Side-chain changes in a minibinder against an excisionase-family DNA-binding domain

A tyrosine, offering both an aromatic face and a hydrogen-bonding hydroxyl, stood out among the arginines of the site studied here. The target was a DNA-binding domain-containing protein of the excisionase family from Geodermatophilus, and the starting design was a 94-residue minibinder. All structures and effects on binding described here came from a prediction model, not from laboratory measurement.

Target sequence: MTSTTGRSSASDLMTLAETAAYLRTPVATLRYWRHLGEGPAGFRLGRRVMFKRADVDAWLDARRRTETH

Starting binder sequence: SSQQEVVGIFREILLENGFSEAEIDRALRPVTAAVGSSAREFMRGALRSIEAAVRAARPEIRPALRRDMLAAVATTLEGSGEISEREAREFRRQ

A model of the two together, with the target as the first chain:
């Protein structure tokens, strides 16, 4: 029996503010990226936007690859 | 447009802070009416919306709400090139 049962753990979800801190960017910059259709993928959960850490990490990896040439 | 992006970002900030749709529509009337104007005129409309929202908010969230909304304007208009870095910094201090 794996300890990962397919449910997302609460520790893997981040608010907009937590995501901005994780990326070391101002919250306003993250909001701006979202409205441009750029930045890490987020989803609405009620009145708030939430981010899966894995999706933020994947977005970071993609940006790093396009910039390391 | 970057001005329409500011209005959308304001709406999201207010929703996150528990404002109803009706409260959001009322607070955002000045900034919405200013879409399509010069950057200076738009920023004046945005300030009126910020003040209306802050006035309607619970006192304990007012400083953070004001700061977040000012930053949204400054970041978005600077990012699009409508205002300079200096103008963005000055606006954040309103």
């Amino acid at each position: 029996m794996t300890s990962t049962t397919g449910r997302s753990s609460a520790s893997d979800l981040m608010t907009l503010a937590e995501t901005a801190a994780y990326l070391r960017t101002p919250v306003a910059t993250l909001r701006y990226w979202r409205h441009l259709g750029e930045g890490p993928a987020g989803f609405r959960l009620g009145r708030r936007v939430m981010f899966k850490r894995a999706d933020v990490d994947a977005w970071l990896d993609a940006r790093r690859r396009t910039e390391t040439h | 447009s970057s001005q329409q992006e500011v209005v959308g970002i304001f709406r999201e900030i207010l929703l996150e802070n528990g404002f109803s749709e009706a409260e959001i529509d009322r607070a955002l009337r000045p900034v919405t009416a200013a879409v399509g104007s010069s950057a200076r005129e738009f920023m004046r409309g945005a300030l009126r919306s910020i003040e209306a929202a802050v006035r309607a908010a619970r006192p304990e969230i007012r400083p953070a709400l004001r700061r977040d909304m000012l930053a949204a304007v400054a970041t978005t208009l600077e990012g699009s090139g409508e205002i300079s870095e200096r103008e963005a910094r000055e606006f954040r201090r309103q």

The tyrosine, Tyr32, lay in a helical stretch of the target that also carried Ala28, Arg31 and His35, while Arg44 sat on a strand and Arg47 in a loop. In the starting model, binder helix 1 placed Ile9 against Arg31 and His35 and Ile13 against Arg31, with Glu12 hydrogen-bonded to His35 and Glu16 paired with Arg31. On binder helix 4, Thr75 rested against Ala28 and Tyr32, Thr76 against Tyr32, and the backbones of Gly79 and Ser80 formed hydrogen bonds to Tyr32. Each step changed the binder and was compared with the parent, meaning the best design up to that point.

The first step, p.Glu12Asp in helix 1, raised predicted affinity. Glu12 had made a hydrogen bond to the target's His35; Asp12 kept it and added a salt bridge to Arg44. Aspartate carries the same charge on a side chain one carbon shorter, which probably held the carboxylate in a better place to reach both partners. This variant became the parent.

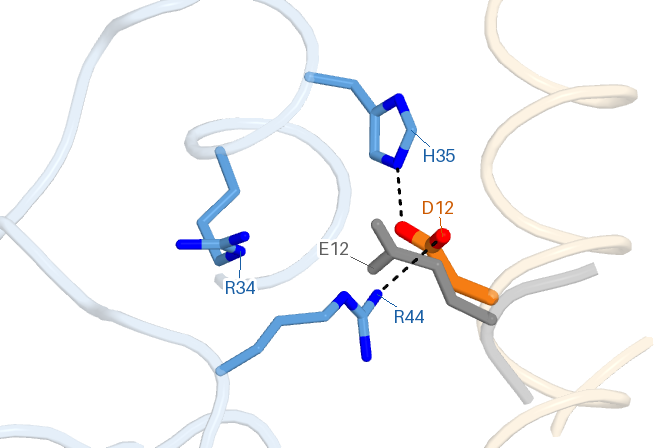
The p.Glu12Asp change beside target Arg34, His35 and Arg44, with the old side chain in gray, the new one in orange and target residues in blue. These views use one predicted model apiece and draw its polar contacts as dashes; some don't hold up in repeat predictions, and the text doesn't count them.

With p.Gly18Ala, in the loop after helix 1, predicted affinity was essentially unchanged. Glycine and alanine both only grazed the target's Arg47, so the added methyl group apparently had little to engage. The parent was retained.

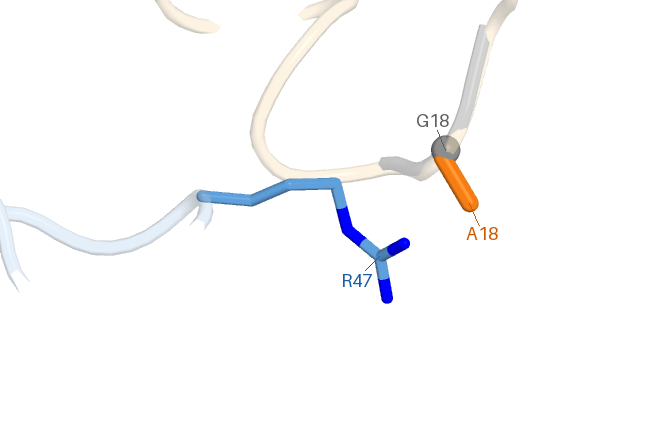
The p.Gly18Ala change near target Arg47.

Combining p.Leu15Ala and p.Glu16Gln in helix 1 gave a large predicted loss, and the pair was rejected. The model could no longer place the binder with confidence. In the parent, Leu15 had only brushed the target's Arg47, whereas Glu16 had formed a salt bridge with Arg31. Removing that negative charge was a plausible cause, although the step could not separate it from the shortening of Leu15.

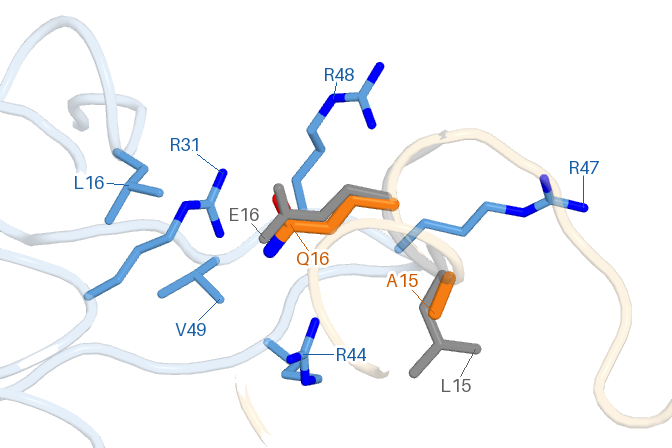
The p.Leu15Ala and p.Glu16Gln changes laid onto the parent's pose, near target Arg31, Arg44 and Arg47.

Predicted affinity fell sharply with p.Ile13Leu, also in helix 1, so isoleucine stayed. Both residues lay against the target's Arg31, and the contacts did not explain the difference. The two are isomers that branch at different carbons, which suggested that shape mattered here beyond hydrophobicity alone.

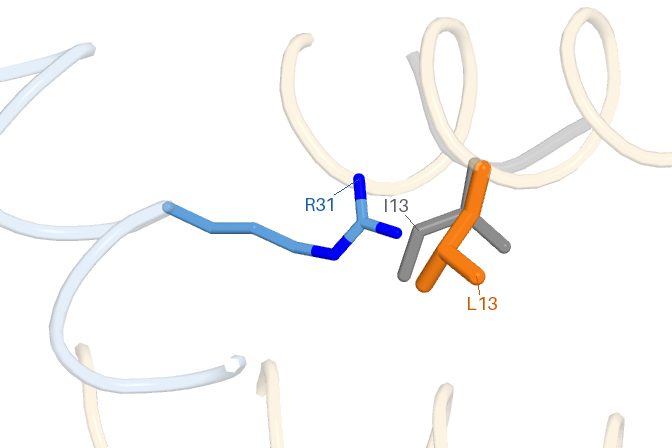
The p.Ile13Leu change beside target Arg31.

The next step paired p.Ile9Asn in helix 1 with p.Gly79Phe in helix 4 and was expected to reduce affinity greatly. Asn9 still lay against the target's His35 and gained a hydrogen bond to it, but gave up the contact that Ile9 had made with Arg31. Phe79 settled against Thr29 and Tyr32, while the backbone hydrogen bonds from binder positions 79 and 80 to Tyr32 disappeared. The new contacts seemed a poor exchange for the old, though neither change could be blamed individually. Both were discarded.

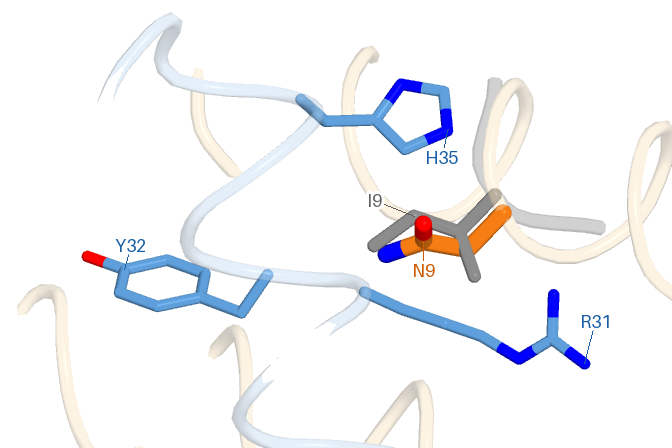
The p.Ile9Asn change among target Arg31, Tyr32 and His35.

Together, p.Asp68Glu and p.Ser80Gly in helix 4 produced a predicted gain. Asp68 had made no persistent contact with the target, but the longer Glu68 reached Arg31 and formed a salt bridge. Gly80 kept the hydrogen bond to Tyr32, which used the backbone and so needed no serine side chain. The new charge pair was the more visible explanation, but the two changes were not tested apart. Both were carried forward in the new parent.

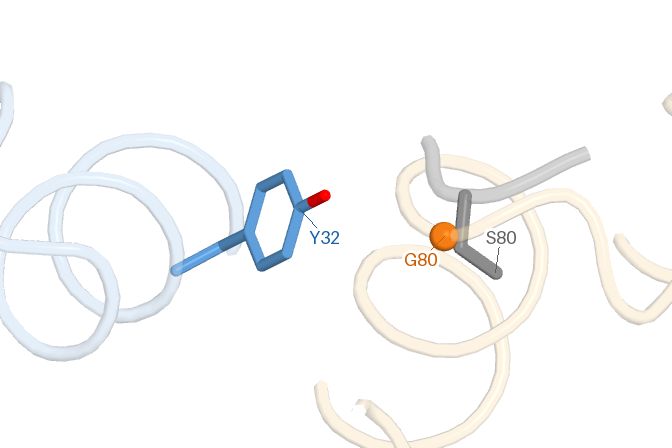
The p.Ser80Gly change next to target Tyr32.

A steep fall in predicted affinity followed p.Phe19Val, in the loop, combined with p.Glu68Phe. No reliable arrangement of the complex emerged. In the parent, the backbone of Phe19 had hydrogen-bonded to the target's Arg47, and Glu68 had paired with Arg31. Phenylalanine at 68 could not supply that salt bridge, and the smaller valine may also have unsettled the loop. The parent was kept.

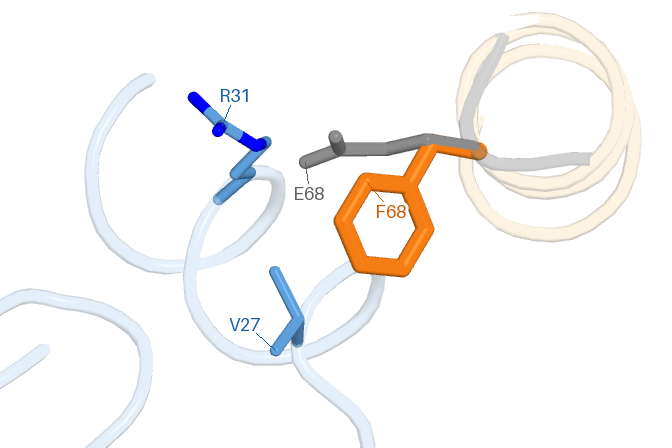
The p.Glu68Phe change laid onto the parent's pose, near target Val27 and Arg31.

On its own, p.Phe19Trp left predicted affinity about level and was not adopted. Trp19 made the same backbone hydrogen bond to the target's Arg47 as Phe19. Because the interaction ran through the main chain, a larger aromatic ring presumably had little to add.

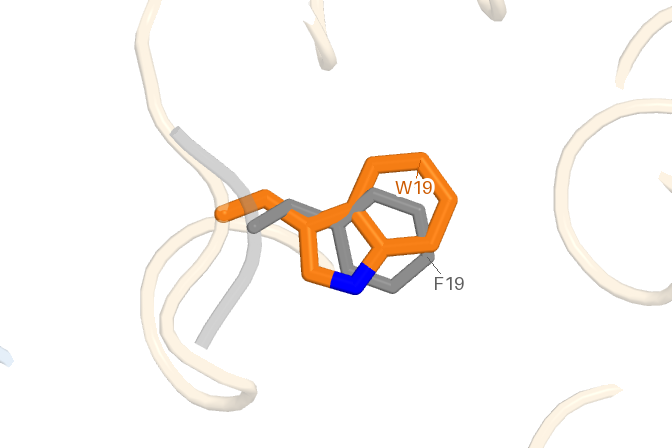
The p.Phe19Trp change, with no target residue close enough to be drawn.

The change p.Ile9Leu was expected to reduce affinity substantially and was dropped. Leu9 lay against the target's Arg31 and His35, as isoleucine had. On helix 4, however, Gly80 lost its backbone hydrogen bond to Tyr32, and Thr75 came into contact with that residue, which it did not touch in this parent. Moving the side-chain branch outward by one carbon may have altered how the two binder helices sat on the target.

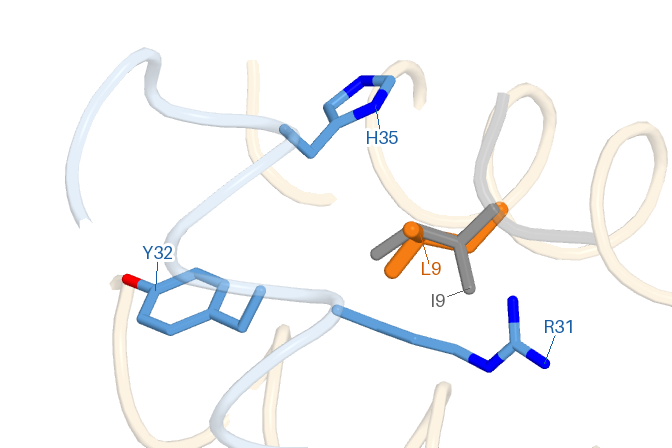
The p.Ile9Leu change among target Arg31, Tyr32 and His35.

At the same position, p.Ile9His brought a large predicted loss, and the model found no convincing placement for the binder. A flat, polar imidazole was probably a poor substitute for the compact hydrocarbon that had fitted against the target's Arg31 and His35. Ile9 remained.

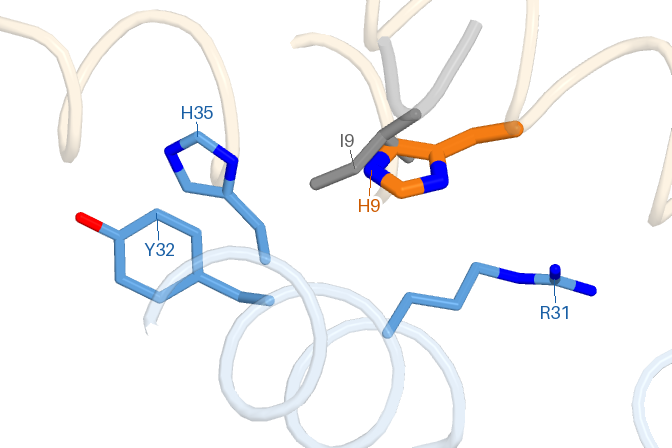
The p.Ile9His change with target Arg31, Tyr32 and His35.

Predicted affinity held roughly steady with p.Leu15Glu. In the current parent, Leu15 lay against the target's Arg47 and hydrogen-bonded to it through the backbone. Glu15 gave up those contacts and formed a salt bridge with Arg44 instead. The exchange appeared to be about even, so an extra charge pair did not guarantee a gain on this basic surface. The parent stood.

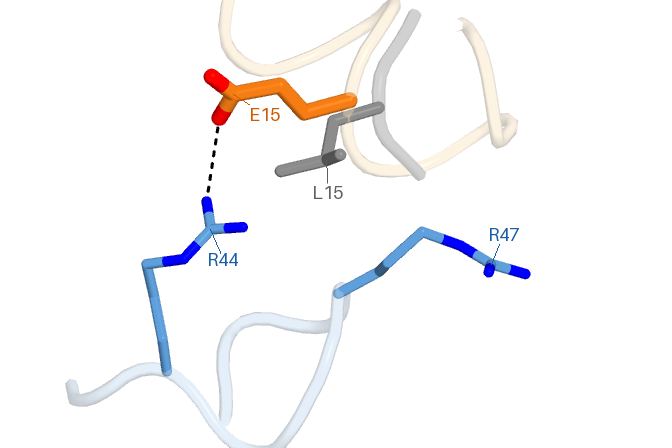
The p.Leu15Glu change near target Arg44 and Arg47.

When p.Ile9Lys was combined with p.Glu68Asn, predicted affinity fell heavily, and the binder's position became uncertain. Both original residues had engaged the target's Arg31, Ile9 by nonpolar contact and Glu68 by a salt bridge. Lysine introduced a like charge near that arginine, while asparagine removed an opposite one. Either could have been damaging, and neither was retained.

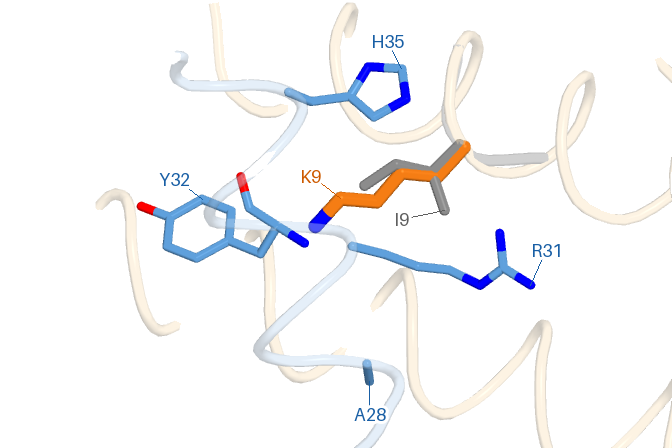
The p.Ile9Lys change laid onto the parent's pose, near target Ala28, Arg31, Tyr32 and His35.

In helix 4, p.Thr76Met caused a large predicted loss and was rejected. Met76 still lay against the target's Tyr32, but the Gly80 backbone hydrogen bond to that residue vanished and Thr75 gained contact with it, as had happened with Leu9. The longer side chain may have crowded the tyrosine and shifted the helix against it.

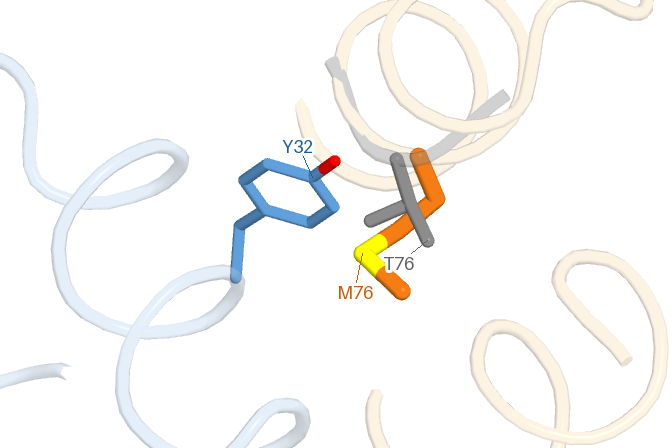
The p.Thr76Met change beside target Tyr32.

Introduced alone, p.Glu68Tyr was expected to reduce affinity severely, and it yielded no dependable model of the complex. The change replaced the carboxylate that had paired with the target's Arg31 with a bulky, neutral ring. Position 68 was thus sensitive in its own right, although lost charge and added bulk could not be told apart. Glu68 was kept.

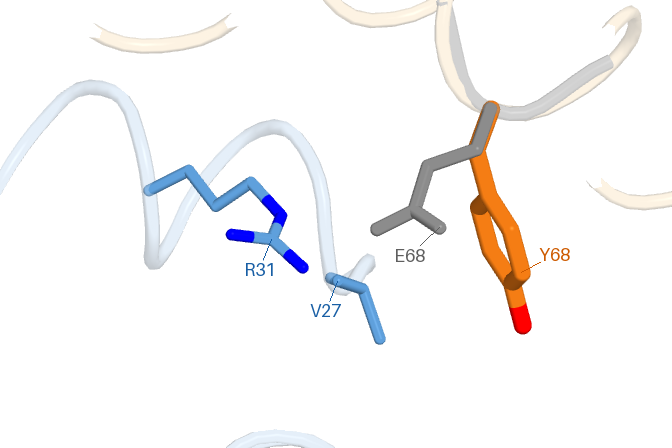
The p.Glu68Tyr change laid onto the parent's pose, near target Val27 and Arg31.

Predicted affinity fell with p.Ile9Val, clearly but less than with the earlier replacements at this position. Val9 preserved the contacts with the target's Arg31 and His35. Valine shares the branching of isoleucine next to the backbone but has one carbon fewer, so it probably kept the general shape while filling the space less completely. The parent was unchanged.

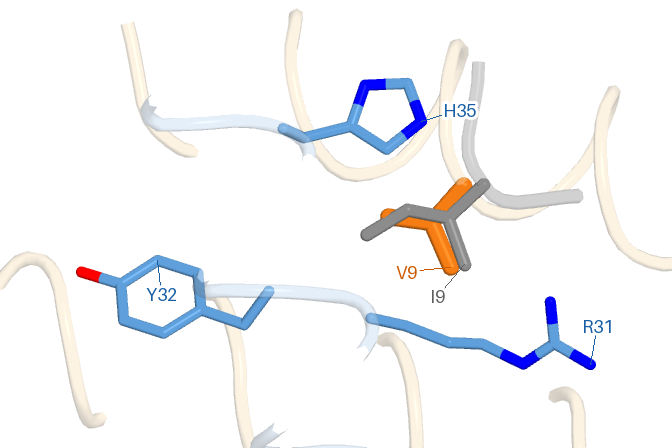
The p.Ile9Val change among target Arg31, Tyr32 and His35.

A large predicted loss came with p.Ile9Gln, which was also set aside. Gln9 still touched the target's Arg31 and His35, yet Gly80 again lost its hydrogen bond to Tyr32 while Thr75 picked up contact with the tyrosine. Taken together, the variants at position 9 suggested a need for a nonpolar side chain with the particular size and branching of isoleucine.

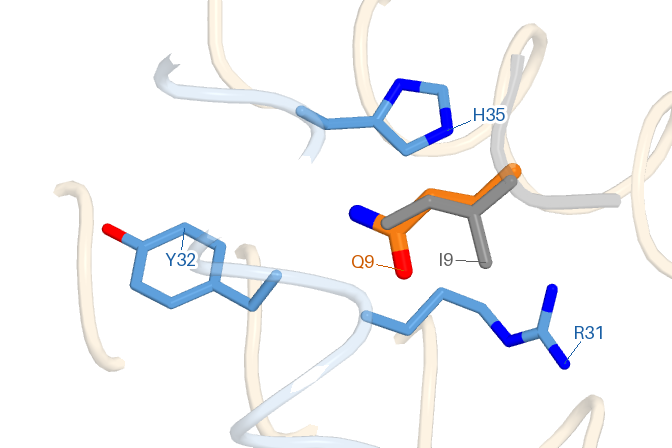
The p.Ile9Gln change among target Arg31, Tyr32 and His35.

One turn earlier in helix 1, p.Glu5Ile was expected to enhance affinity. Glu5 had rested against the target's His35 alone, without forming a salt bridge. Ile5 kept that contact and extended it to Tyr32 and Leu36. These rings and the leucine offered a largely nonpolar patch, which probably suited a hydrocarbon side chain better than a carboxylate. The variant became the parent.

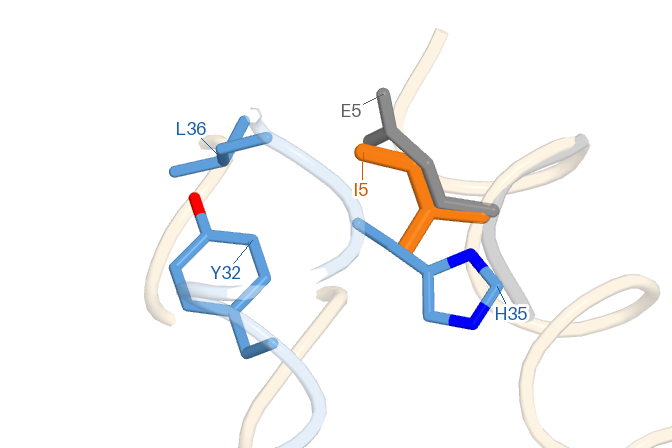
The p.Glu5Ile change beside target Tyr32, His35 and Leu36.

The pair p.Leu15Phe and p.Gly79Ile made no appreciable difference to predicted affinity and was not carried forward. Phe15 kept the side-chain contact and backbone hydrogen bond that Leu15 had made with the target's Arg47, and also lay against Arg44. Ile79 rested on Tyr32, but the backbone hydrogen bonds from positions 79 and 80 were lost. Added packing may have offset that loss, or each change may have been neutral. In either case, losing the Gly80 hydrogen bond did not always bring a predicted penalty.

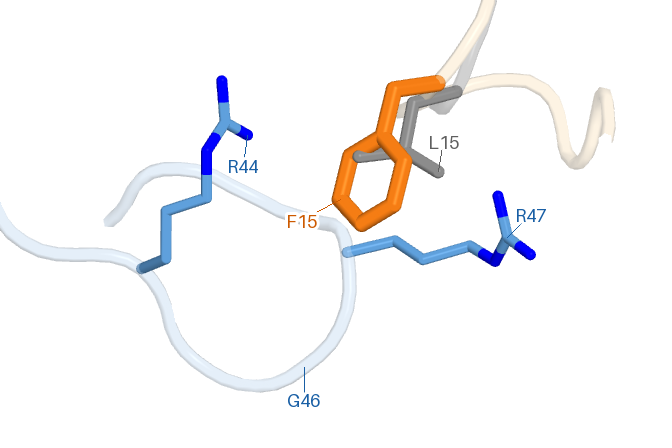
The p.Leu15Phe change near target Arg44, Gly46 and Arg47.

The best design overall carried p.Glu5Ile, p.Glu12Asp, p.Asp68Glu and p.Ser80Gly. Its predicted affinity was far higher than that of the starting design, and its interface was modelled with confidence.

Final binder sequence: SSQQIVVGIFRDILLENGFSEAEIDRALRPVTAAVGSSAREFMRGALRSIEAAVRAARPEIRPALRREMLAAVATTLEGGGEISEREAREFRRQ

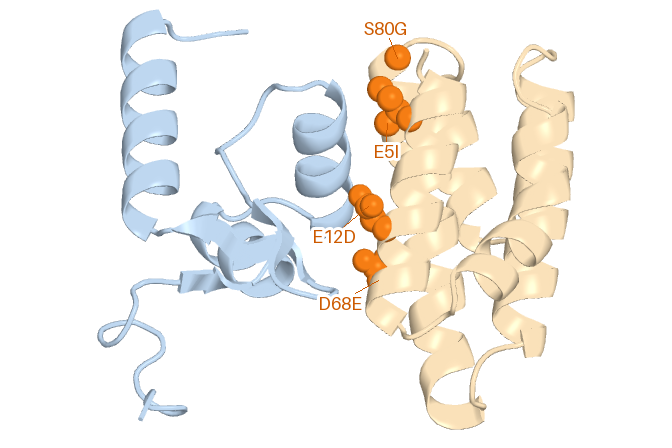
The whole final complex, with the target in pale blue, the binder in pale orange and side chains that differ from the start as orange spheres.

For this target, the predictions favored closely fitted nonpolar side chains along binder helix 1: Ile5 against the target's Tyr32, His35 and Leu36, Ile9 against Arg31 and His35, and Ile13 against Arg31. They also favored acids of suitable reach. Binder Asp12 paired with Arg34 and Arg44 in the final model and hydrogen-bonded to His35, while Glu16 and Glu68 both paired with Arg31. Small residues lined helix 4, with Thr75 on the target's Ala28, Thr76 on Tyr32, and Gly79 and Gly80 bonding to Tyr32 through the backbone. Binder positions 15, 18 and 19, near the target's Arg47, tolerated some substitutions without a predicted gain. The predictions argued against replacing Ile9 or Ile13, even with leucine, against lengthening Thr76 to methionine, and against variants that removed an acidic partner of Arg31.